# Swapping side chains on a nanobody against a DUF6984 protein

The target is a DUF6984 domain-containing protein from Gammaproteobacteria, and the binder is a 116-residue nanobody. Structures and binding effects here are computed rather than measured, so they may be mistaken.

Target: MHLLFILEFKHMKDLRSPSQTENAILNILASHEFPGNIEIKNQLNNCKVRTIDKDGSIEIKINADKKRANVKERIPVEAKLETDTYPIYFLLHVIDGYAVELEVYKADSSGYDHINKIENLSKLHVFA

Starting nanobody: QVQLVESGGGLVQPRGSLRLSCAASGFSSSAAKMSWYRQAPGKEREMVSTISRYGRRTNYSDSVKGRFTISRDNAKNTVYLHMNSLKPEDTAVYYCNALGYFDDPWGQGTQVTVSS

This is the structural model for those sequences.
């Protein structure tokens, strides 16, 4: 892969609408009670996303006309999904009152794109 | 060029301590979760510890829980493994890795030897 093409790939991935599963996870997180969650939920409506790692973490782009949320913590809410090995964590990042990333984290190297492999969202344990 | 360089290994007595460092270059370490793996002679490489992109979550293998601590300093582009209460069975080459990053880079490792 040519060096210039590699640099473009890293900086120019297409923004897209969130998948059905991504939307469901984001909505579950933003529906949990934490200071500022109502504004975050409104921000996430019709947002655009871009996958940024092999685990399925997504960068979030909020429409410019959405109101800033009064969120004090960078990660105001997260969810945990138990697996046979290490749990999968979904961490919602908020910077300057705007949702910016859903981080997907699993400790080992097993599996790619964990977010799209979830079959039962009722198993998520959400906490703030 | 994407690189990970481990350092801080050496020969240490049982119950001793060491701090390993993993310096990342060619990418921001905050772009990836970071892991320490180790490989003893004749054994497969095994996960020791992993830390999430911004340090919110950490995990440890059962064999090192309570003795090892992973941390990261994203301003210095560096990940650390603080090893306490070292045992001869901790003897291995220790590698850091940026799992989930496009190239999945590995360093050459740093040798830790705990005398028996």
């Amino acid at each position: 892969m040519h060096l210039l093409f590699i640099l473009e790939f890293k900086h120019m991935k297409d923004l897209r609408s969130p998948s059905q599963t991504e939307n469901a996870i984001l909505n579950i997180l933003a529906s949990h009670e934490f200071p500022g969650n109502i504004e975050i939920k409104n921000q996430l409506n019709n947002c655009k996303v871009r996958t940024i790692d092999k685990d399925g973490s997504i960068e979030i782009k909020i429409n410019a006309d959405k109101k800033r949320a009064n969120v004090k913590e960078r990660i105001p809410v997260e969810a945990k999904l138990e697996t046979d090995t290490y749990p999968i964590y979904f961490l919602l990042h908020v910077i300057d009152g705007y949702a910016v990333e859903l981080e997907v984290y699993k400790a080992d190297s097993s599996g790619y794109d964990h977010i799209n492999k979830i079959e039962n969202l009722s198993k998520l344990h959400v906490f703030a | 060029q994407v690189q990970l360089v481990e350092s801080g290994g050496g020969l240490v007595q049982p119950r001793g301590s060491l701090r390993l460092s993993c310096a990342a270059s060619g990418f921001s370490s905050s772009a990836a979760k970071m892991s320490w793996y180790r490989q003893a002679p004749g054994k497969e490489r095994e996960m020791v510890s992993t830390i999430s992109r911004y340090g919110r979550r950490t995990n440890y293998s059962d064999s090192v829980k309570g003795r090892f601590t992973i941390s990261r300093d994203n301003a210095k582009n560096t990940v650390y493994l603080h090893m306490n209460s070292l045992k001869p069975e901790d003897t291995a080459v220790y590698y850091c890795n940026a799992l989930g990053y496009f190239d999945d880079p590995w360093g050459q490792g740093t040798q830790v030897t705990v005398s028996s």

Numbering runs sequentially along each chain, without an antibody scheme. The starting design lays its CDR2 loop across the target's strands, where binder Arg53, Arg56 and Arg57 pair with acidic side chains and several residues surround target Tyr105. From CDR1, Lys33 reaches target Asp55, while CDR3 meets target Lys54.

Each step makes one or more swaps in the reference, the best binder so far.

## Ile51Leu/Ser52Tyr/Tyr101Gln

Would Ile51Leu/Ser52Tyr/Tyr101Gln tighten or loosen the predicted grip? Loosen it greatly. No reliable pose emerges. Binder Ile51 and Tyr101 only graze the target, but Ser52 sits against target Tyr105, where a large ring may not fit.

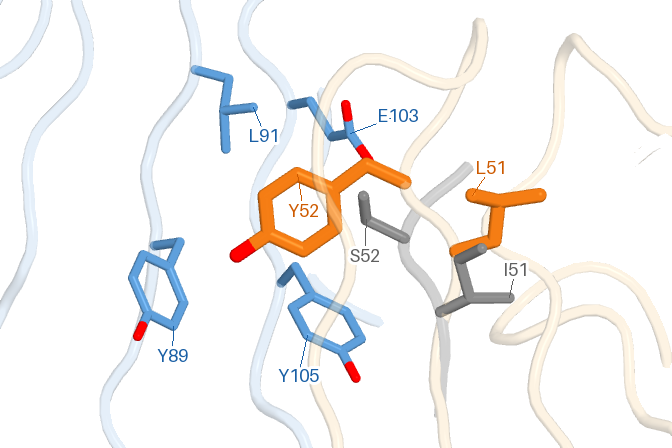
Ser52Tyr and Ile51Leu near target Glu103 and Tyr105, with old side chains gray, new ones orange and target residues blue. Only one of the repeated predictions is pictured each time, with dashes for its possible hydrogen bonds; the description keeps to bonds found in a majority of the models.

## Thr50Trp/Ser52Val/Arg56Tyr

Is predicted binding enhanced by Thr50Trp/Ser52Val/Arg56Tyr? No, sharply diminished. The pose is again uncertain. Two small residues beside target Tyr105 grow, and the charge that pairs with target Glu78 disappears. Either could be responsible.

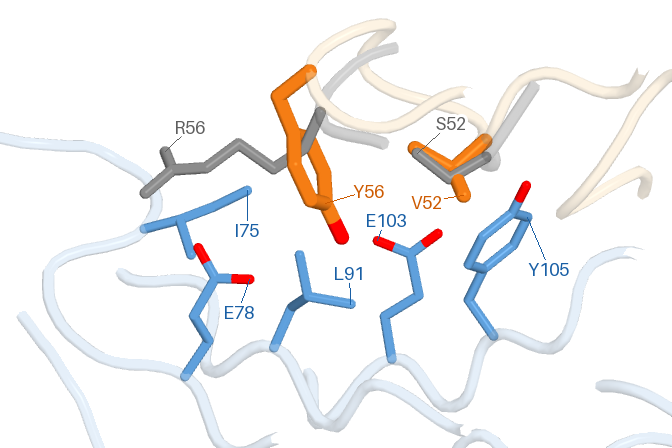
Arg56Tyr and Ser52Val, laid onto the reference pose, near target Ile75, Glu78 and Tyr105.

## Tyr54Lys

Does Tyr54Lys improve predicted binding, or is it a liability? It's a serious liability. The binder's tyrosine rests on target Arg74 and His93. Lysine still touches His93 but brings a positive charge close to Arg74, so repulsion is the likely cost.

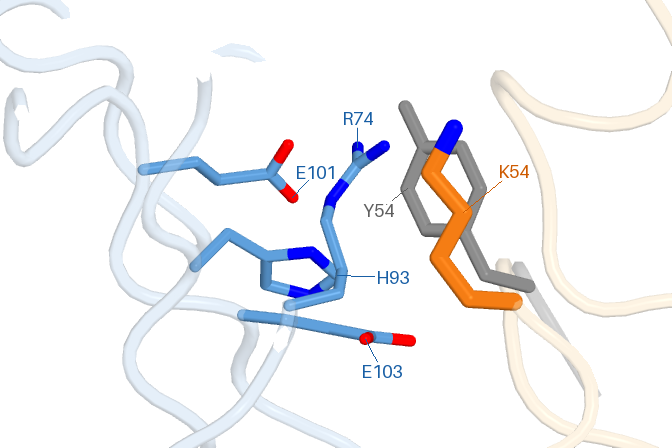
Tyr54Lys beside target Arg74 and His93.

## Ser52Pro/Arg53Leu/Arg57Phe

How does Ser52Pro/Arg53Leu/Arg57Phe rate in the predictions? It hurts badly, leaving no dependable pose. The departing arginines take with them salt bridges to target Asp53, Glu101 and Glu78. Greasy replacements cannot hydrogen-bond to those acids, and proline may also distort CDR2.

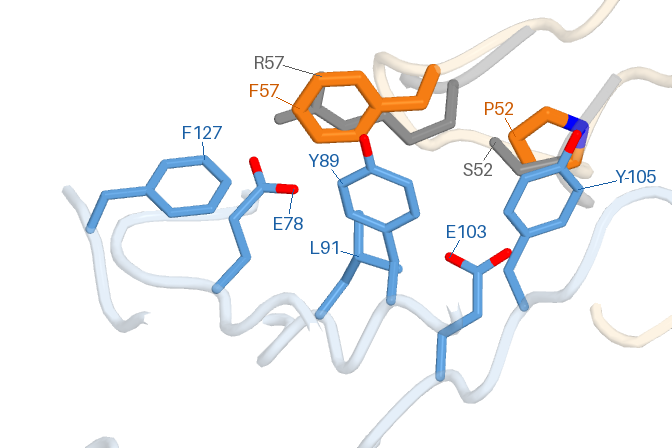
Arg57Phe and Ser52Pro, laid onto the reference pose, near target Glu78, Tyr89 and Tyr105.

## Ser35Trp/Thr50Lys/Arg53His

Would Ser35Trp/Thr50Lys/Arg53His tighten or loosen the modelled grip? Loosen it considerably. Binder Lys50 gains a salt bridge to target Asp55, His53 trades its predecessor's salt bridges for a hydrogen bond to target Glu101, and Trp35 hardly touches anything. The pose shifts, perhaps to fit the extra bulk, losing contact with target Tyr86 and Phe127.

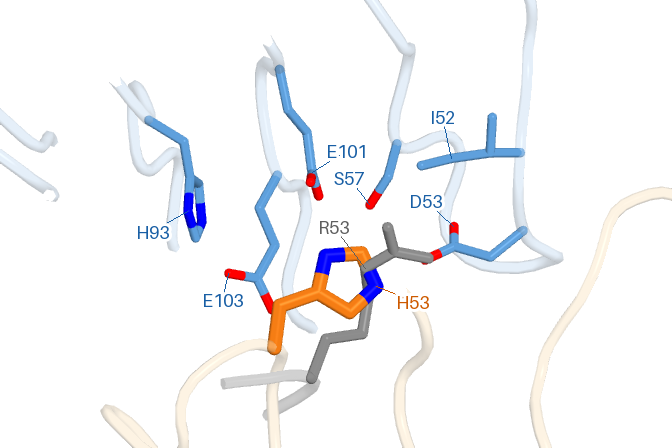
Arg53His near target Asp53, Glu101 and Glu103.

## Thr50Trp/Ser52Tyr/Arg57Met

Is binding expected to be enhanced by Thr50Trp/Ser52Tyr/Arg57Met? No, greatly diminished. No trustworthy pose is found. Two large rings may crowd target Tyr105, and methionine cannot replace arginine's salt bridge to target Glu78.

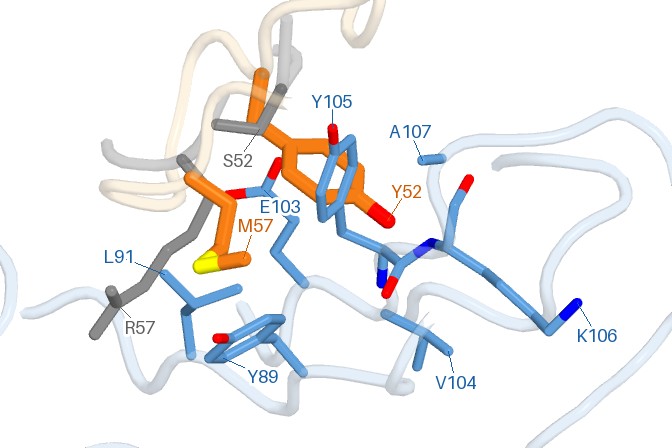
Arg57Met and Ser52Tyr, laid onto the reference pose, near target Tyr89, Leu91 and Tyr105.

## Ala31Arg/Arg53His/Arg57Tyr

Does Ala31Arg/Arg53His/Arg57Tyr improve predicted binding, or is it a liability? It improves binding and becomes the reference. Where alanine had no steady contact, binder Arg31 lies on target Ile52 and pairs with Glu59. Binder His53 hydrogen-bonds to target Asp53 and Glu101 in place of salt bridges.

Binder Tyr57 hydrogen-bonds to target Glu78 and packs against Tyr89, Leu91 and Tyr105. A ring with a polar tip seems suited to this mixed patch, though the three swaps share the credit.

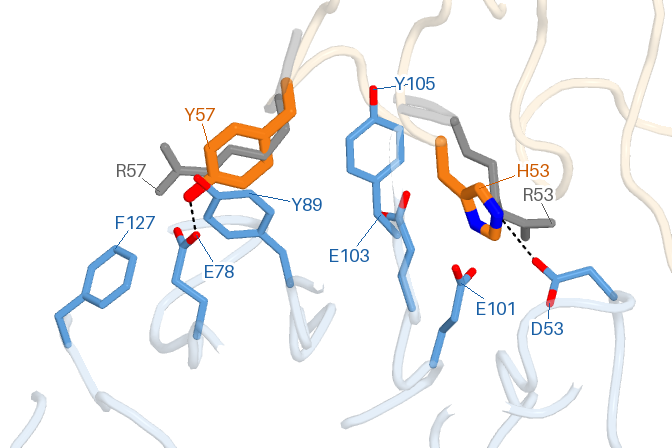
Arg57Tyr and Arg53His near target Asp53, Glu78, Tyr89 and Glu101.

## Gly100Leu/Tyr101Glu/Asp103Glu

What is the computed verdict on Gly100Leu/Tyr101Glu/Asp103Glu? It helps, and all three carry forward. Binder Leu100 restores a backbone hydrogen bond with target Lys54, and binder Glu101 settles on target Thr51 and Asp53, where tyrosine made only glancing contact. Binder Glu103 just brushes target Lys54. Closer CDR3 seating may outweigh the loss of binder Asp104's salt bridge to that lysine.

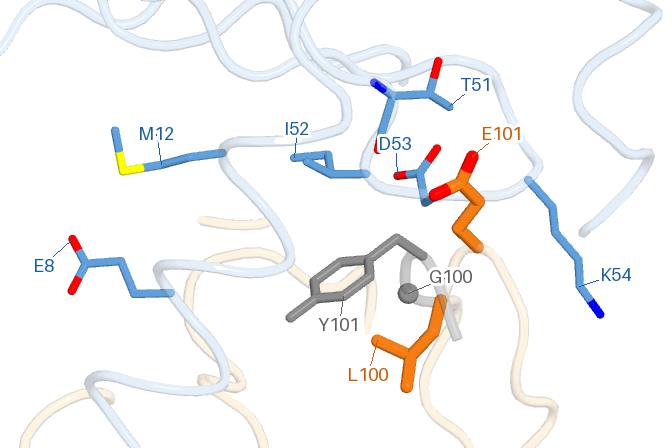
Tyr101Glu and Gly100Leu near target Thr51, Asp53 and Lys54.

## Ser52Asp/Tyr57Arg/Thr58Pro

Would Ser52Asp/Tyr57Arg/Thr58Pro tighten or loosen the predicted grip? Loosen it markedly. Binder Asp52 puts a negative charge near target Glu103, a plausible source of repulsion. Binder Arg57 regains its salt bridge to target Glu78 but lacks the ring's contact with Leu91. Proline, like threonine, only skims target Tyr105.

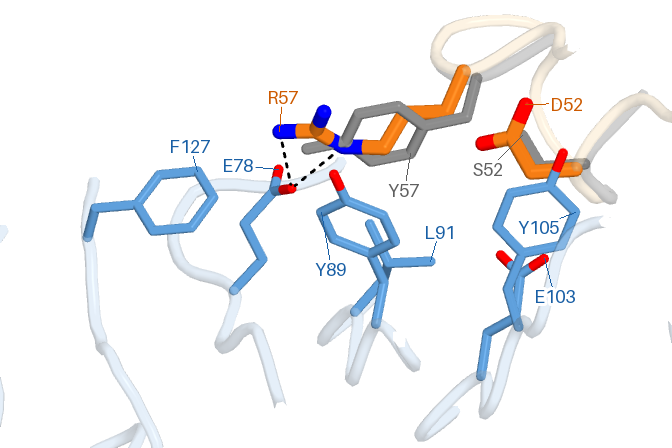
Tyr57Arg and Ser52Asp near target Glu78, Leu91 and Glu103.

## Arg31Gln/Tyr54His/Tyr57Phe

Is modelled binding enhanced by Arg31Gln/Tyr54His/Tyr57Phe? No, diminished. Binder Gln31 loses the salt bridges to target Glu59 and Glu101, and Phe57 lacks the hydroxyl that reaches target Glu78. Binder His54 gains a hydrogen bond to target Arg74, apparently too little to compensate.

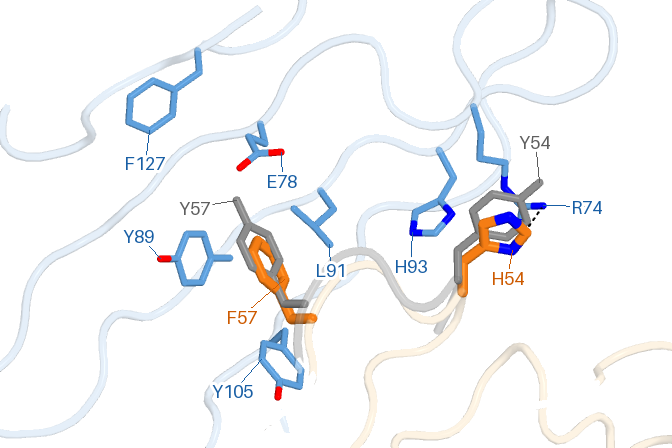
Tyr57Phe and Tyr54His near target Arg74, Glu78 and Tyr89.

## Arg56Pro

Is Arg56Pro a predicted improvement or a liability? A major liability. The binder's arginine stretches across target Ile75 and Leu91 and pairs with Glu78. Proline loses that salt bridge and most of the packing, and may also strain the loop.

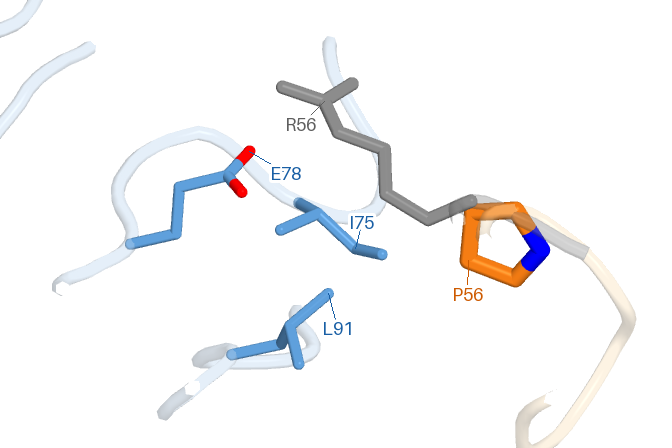
Arg56Pro near target Ile75, Glu78 and Leu91.

## Ser29Phe

Is Ser29Phe predicted to help, hurt or be neutral? It helps, and joins the reference. Neither side chain steadily touches the target, so direct contact cannot explain this. The effect may be indirect, since binder Tyr54 gains a hydrogen bond to target Arg74, and binder Asn59 and Glu101 gain bonds to the target's backbone.

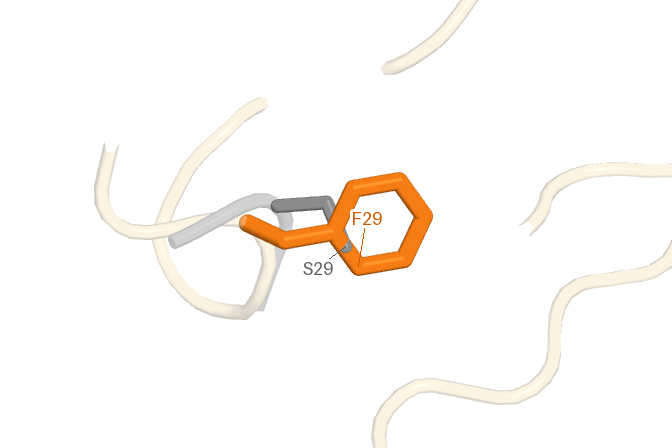
Ser29Phe, with no target residue close enough to draw.

## Arg31His/Lys33Thr/Leu99Ile

Would Arg31His/Lys33Thr/Leu99Ile tighten or loosen the computed grip? Loosen it. Binder His31 gives up the salt bridges to target Glu59 and Glu101. Binder Thr33 loses lysine's pairing with target Asp55 and its bonds to the backbone of Lys106 and Asp108. Binder Ile99 trades target Asp53 and Asp55 for Lys54 and Ser109. Removing two positive charges from an acidic surface may be the cost.

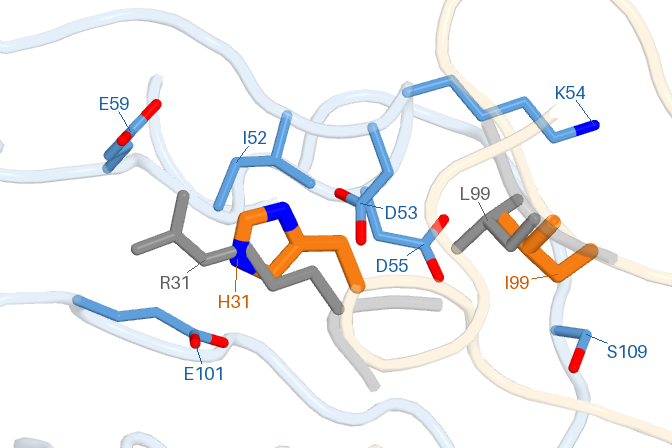
Arg31His and Leu99Ile near target Asp53, Asp55, Glu59 and Glu101.

## Glu101Leu

Is predicted binding enhanced by Glu101Leu? No, essentially unaltered, so the reference stands. Leucine covers target Thr51 and Asp53 as glutamate does, though a backbone bond to target Ile52 goes. This binder position seems not to need a charge.

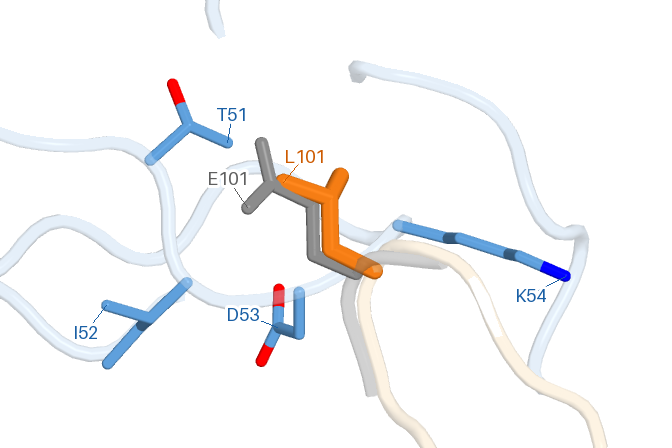
Glu101Leu beside target Thr51, Ile52 and Asp53.

## Thr58Val

Does Thr58Val improve modelled binding, or is it a liability? Neither; it's neutral and isn't kept. Both similarly shaped side chains only graze target Tyr105, so the hydroxyl probably contributes little.

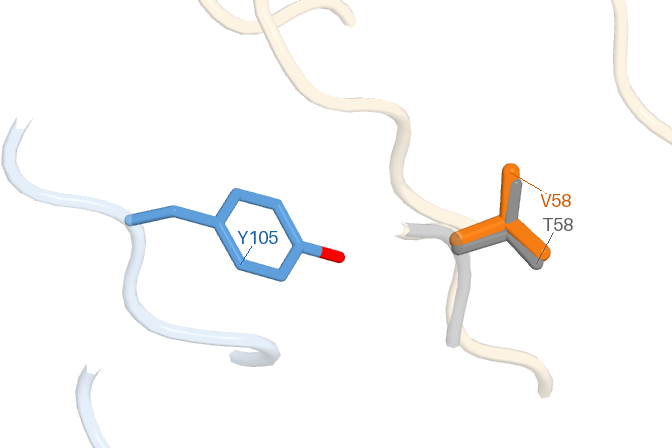
Thr58Val near target Tyr105.

## Arg31His/Leu99Asn/Asp104Ser

How does Arg31His/Leu99Asn/Asp104Ser rate in the predictions? About neutral, so the reference stays. Binder His31 touches target Ile52 and Glu59 without salt bridges, Asn99 replaces packing with a hydrogen bond to target Asp55, and Ser104 stays peripheral. Since histidine is tolerated here, the earlier Arg31His/Lys33Thr/Leu99Ile setback may owe more to losing Lys33.

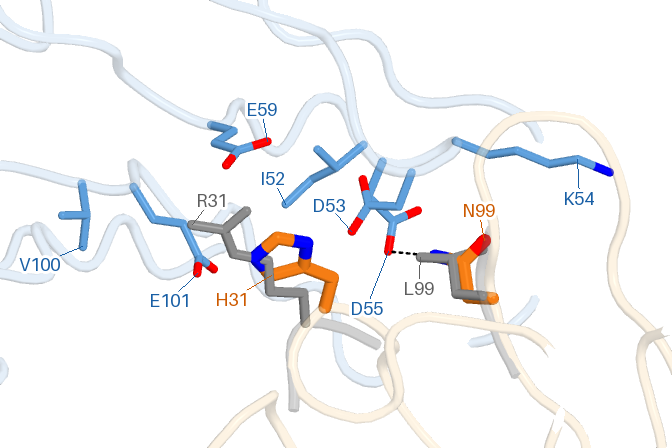
Arg31His and Leu99Asn near target Ile52, Asp55 and Glu59.

## His53Arg/Arg56Lys/Phe102Tyr

Would His53Arg/Arg56Lys/Phe102Tyr tighten or loosen the predicted grip? Loosen it substantially. Binder Arg53 recovers salt bridges to target Asp53 and Glu101, while Tyr102 loses a faint touch on target Lys54. Binder Lys56 still pairs with target Glu78 but no longer packs on Ile75 and Leu91. That hints that charge alone is insufficient at 56, though the swap is not isolated.

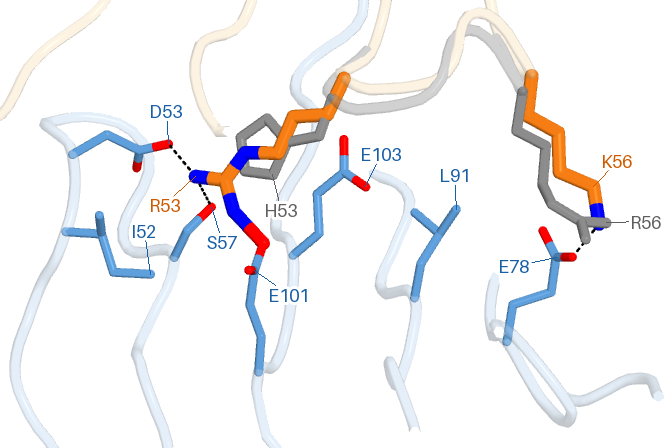
His53Arg and Arg56Lys near target Asp53, Glu78, Leu91 and Glu101.

## Ser52Ala/Glu103Asp/Asp104Glu

Is binding expected to be enhanced by Ser52Ala/Glu103Asp/Asp104Glu? No, much the same, and the reference holds. Alanine fits against target Tyr105 as serine does, and the binder's two exchanged acids stay at the fringe near target Lys54.

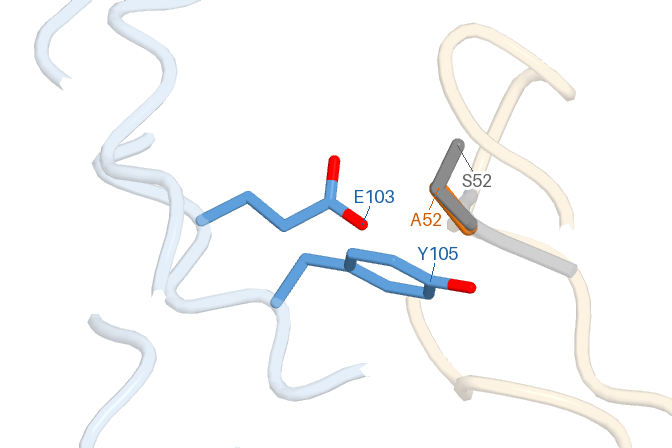
Ser52Ala beside target Glu103 and Tyr105.

## What this target wants

The best design carries Ser29Phe/Ala31Arg/Arg53His/Arg57Tyr/Gly100Leu/Tyr101Glu/Asp103Glu. It is predicted to bind far better than the start, with a confidently modelled interface.

Final nanobody: QVQLVESGGGLVQPRGSLRLSCAASGFSFSRAKMSWYRQAPGKEREMVSTISHYGRYTNYSDSVKGRFTISRDNAKNTVYLHMNSLKPEDTAVYYCNALLEFEDPWGQGTQVTVSS

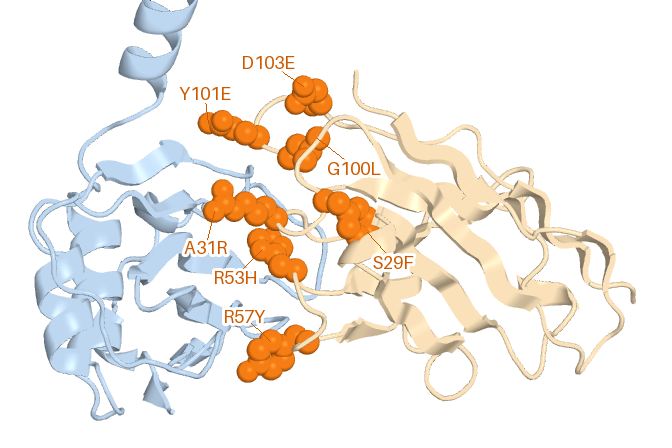
The final complex, with the target pale blue, the binder pale orange and side chains changed from the start as orange spheres.

The predictions favor a binder anchored by CDR2. Arg56 supplies both charge for target Glu78 and packing over Ile75 and Leu91, while Tyr57 offers a ring and a hydroxyl to the same patch. Binder position 54 suits an uncharged ring against target Arg74, and His53 serves as a hydrogen-bonding partner for target Glu101. Small residues at binder 50 and 52 appear to leave room for target Tyr105, though that evidence comes from combined swaps.

Around this core, the predictions favor binder Lys33 facing target Asp55, Arg31 (less strictly) facing target Glu59, Phe29 away from the interface, and a CDR3 that bonds to the target's backbone at Ile52 and Lys54. Binder positions 58, 101, 103 and 104 tolerate some variation. They argue against bulk at binder 50 or 52, an acid at 52, lysine at 54 and giving up the arginine at 56.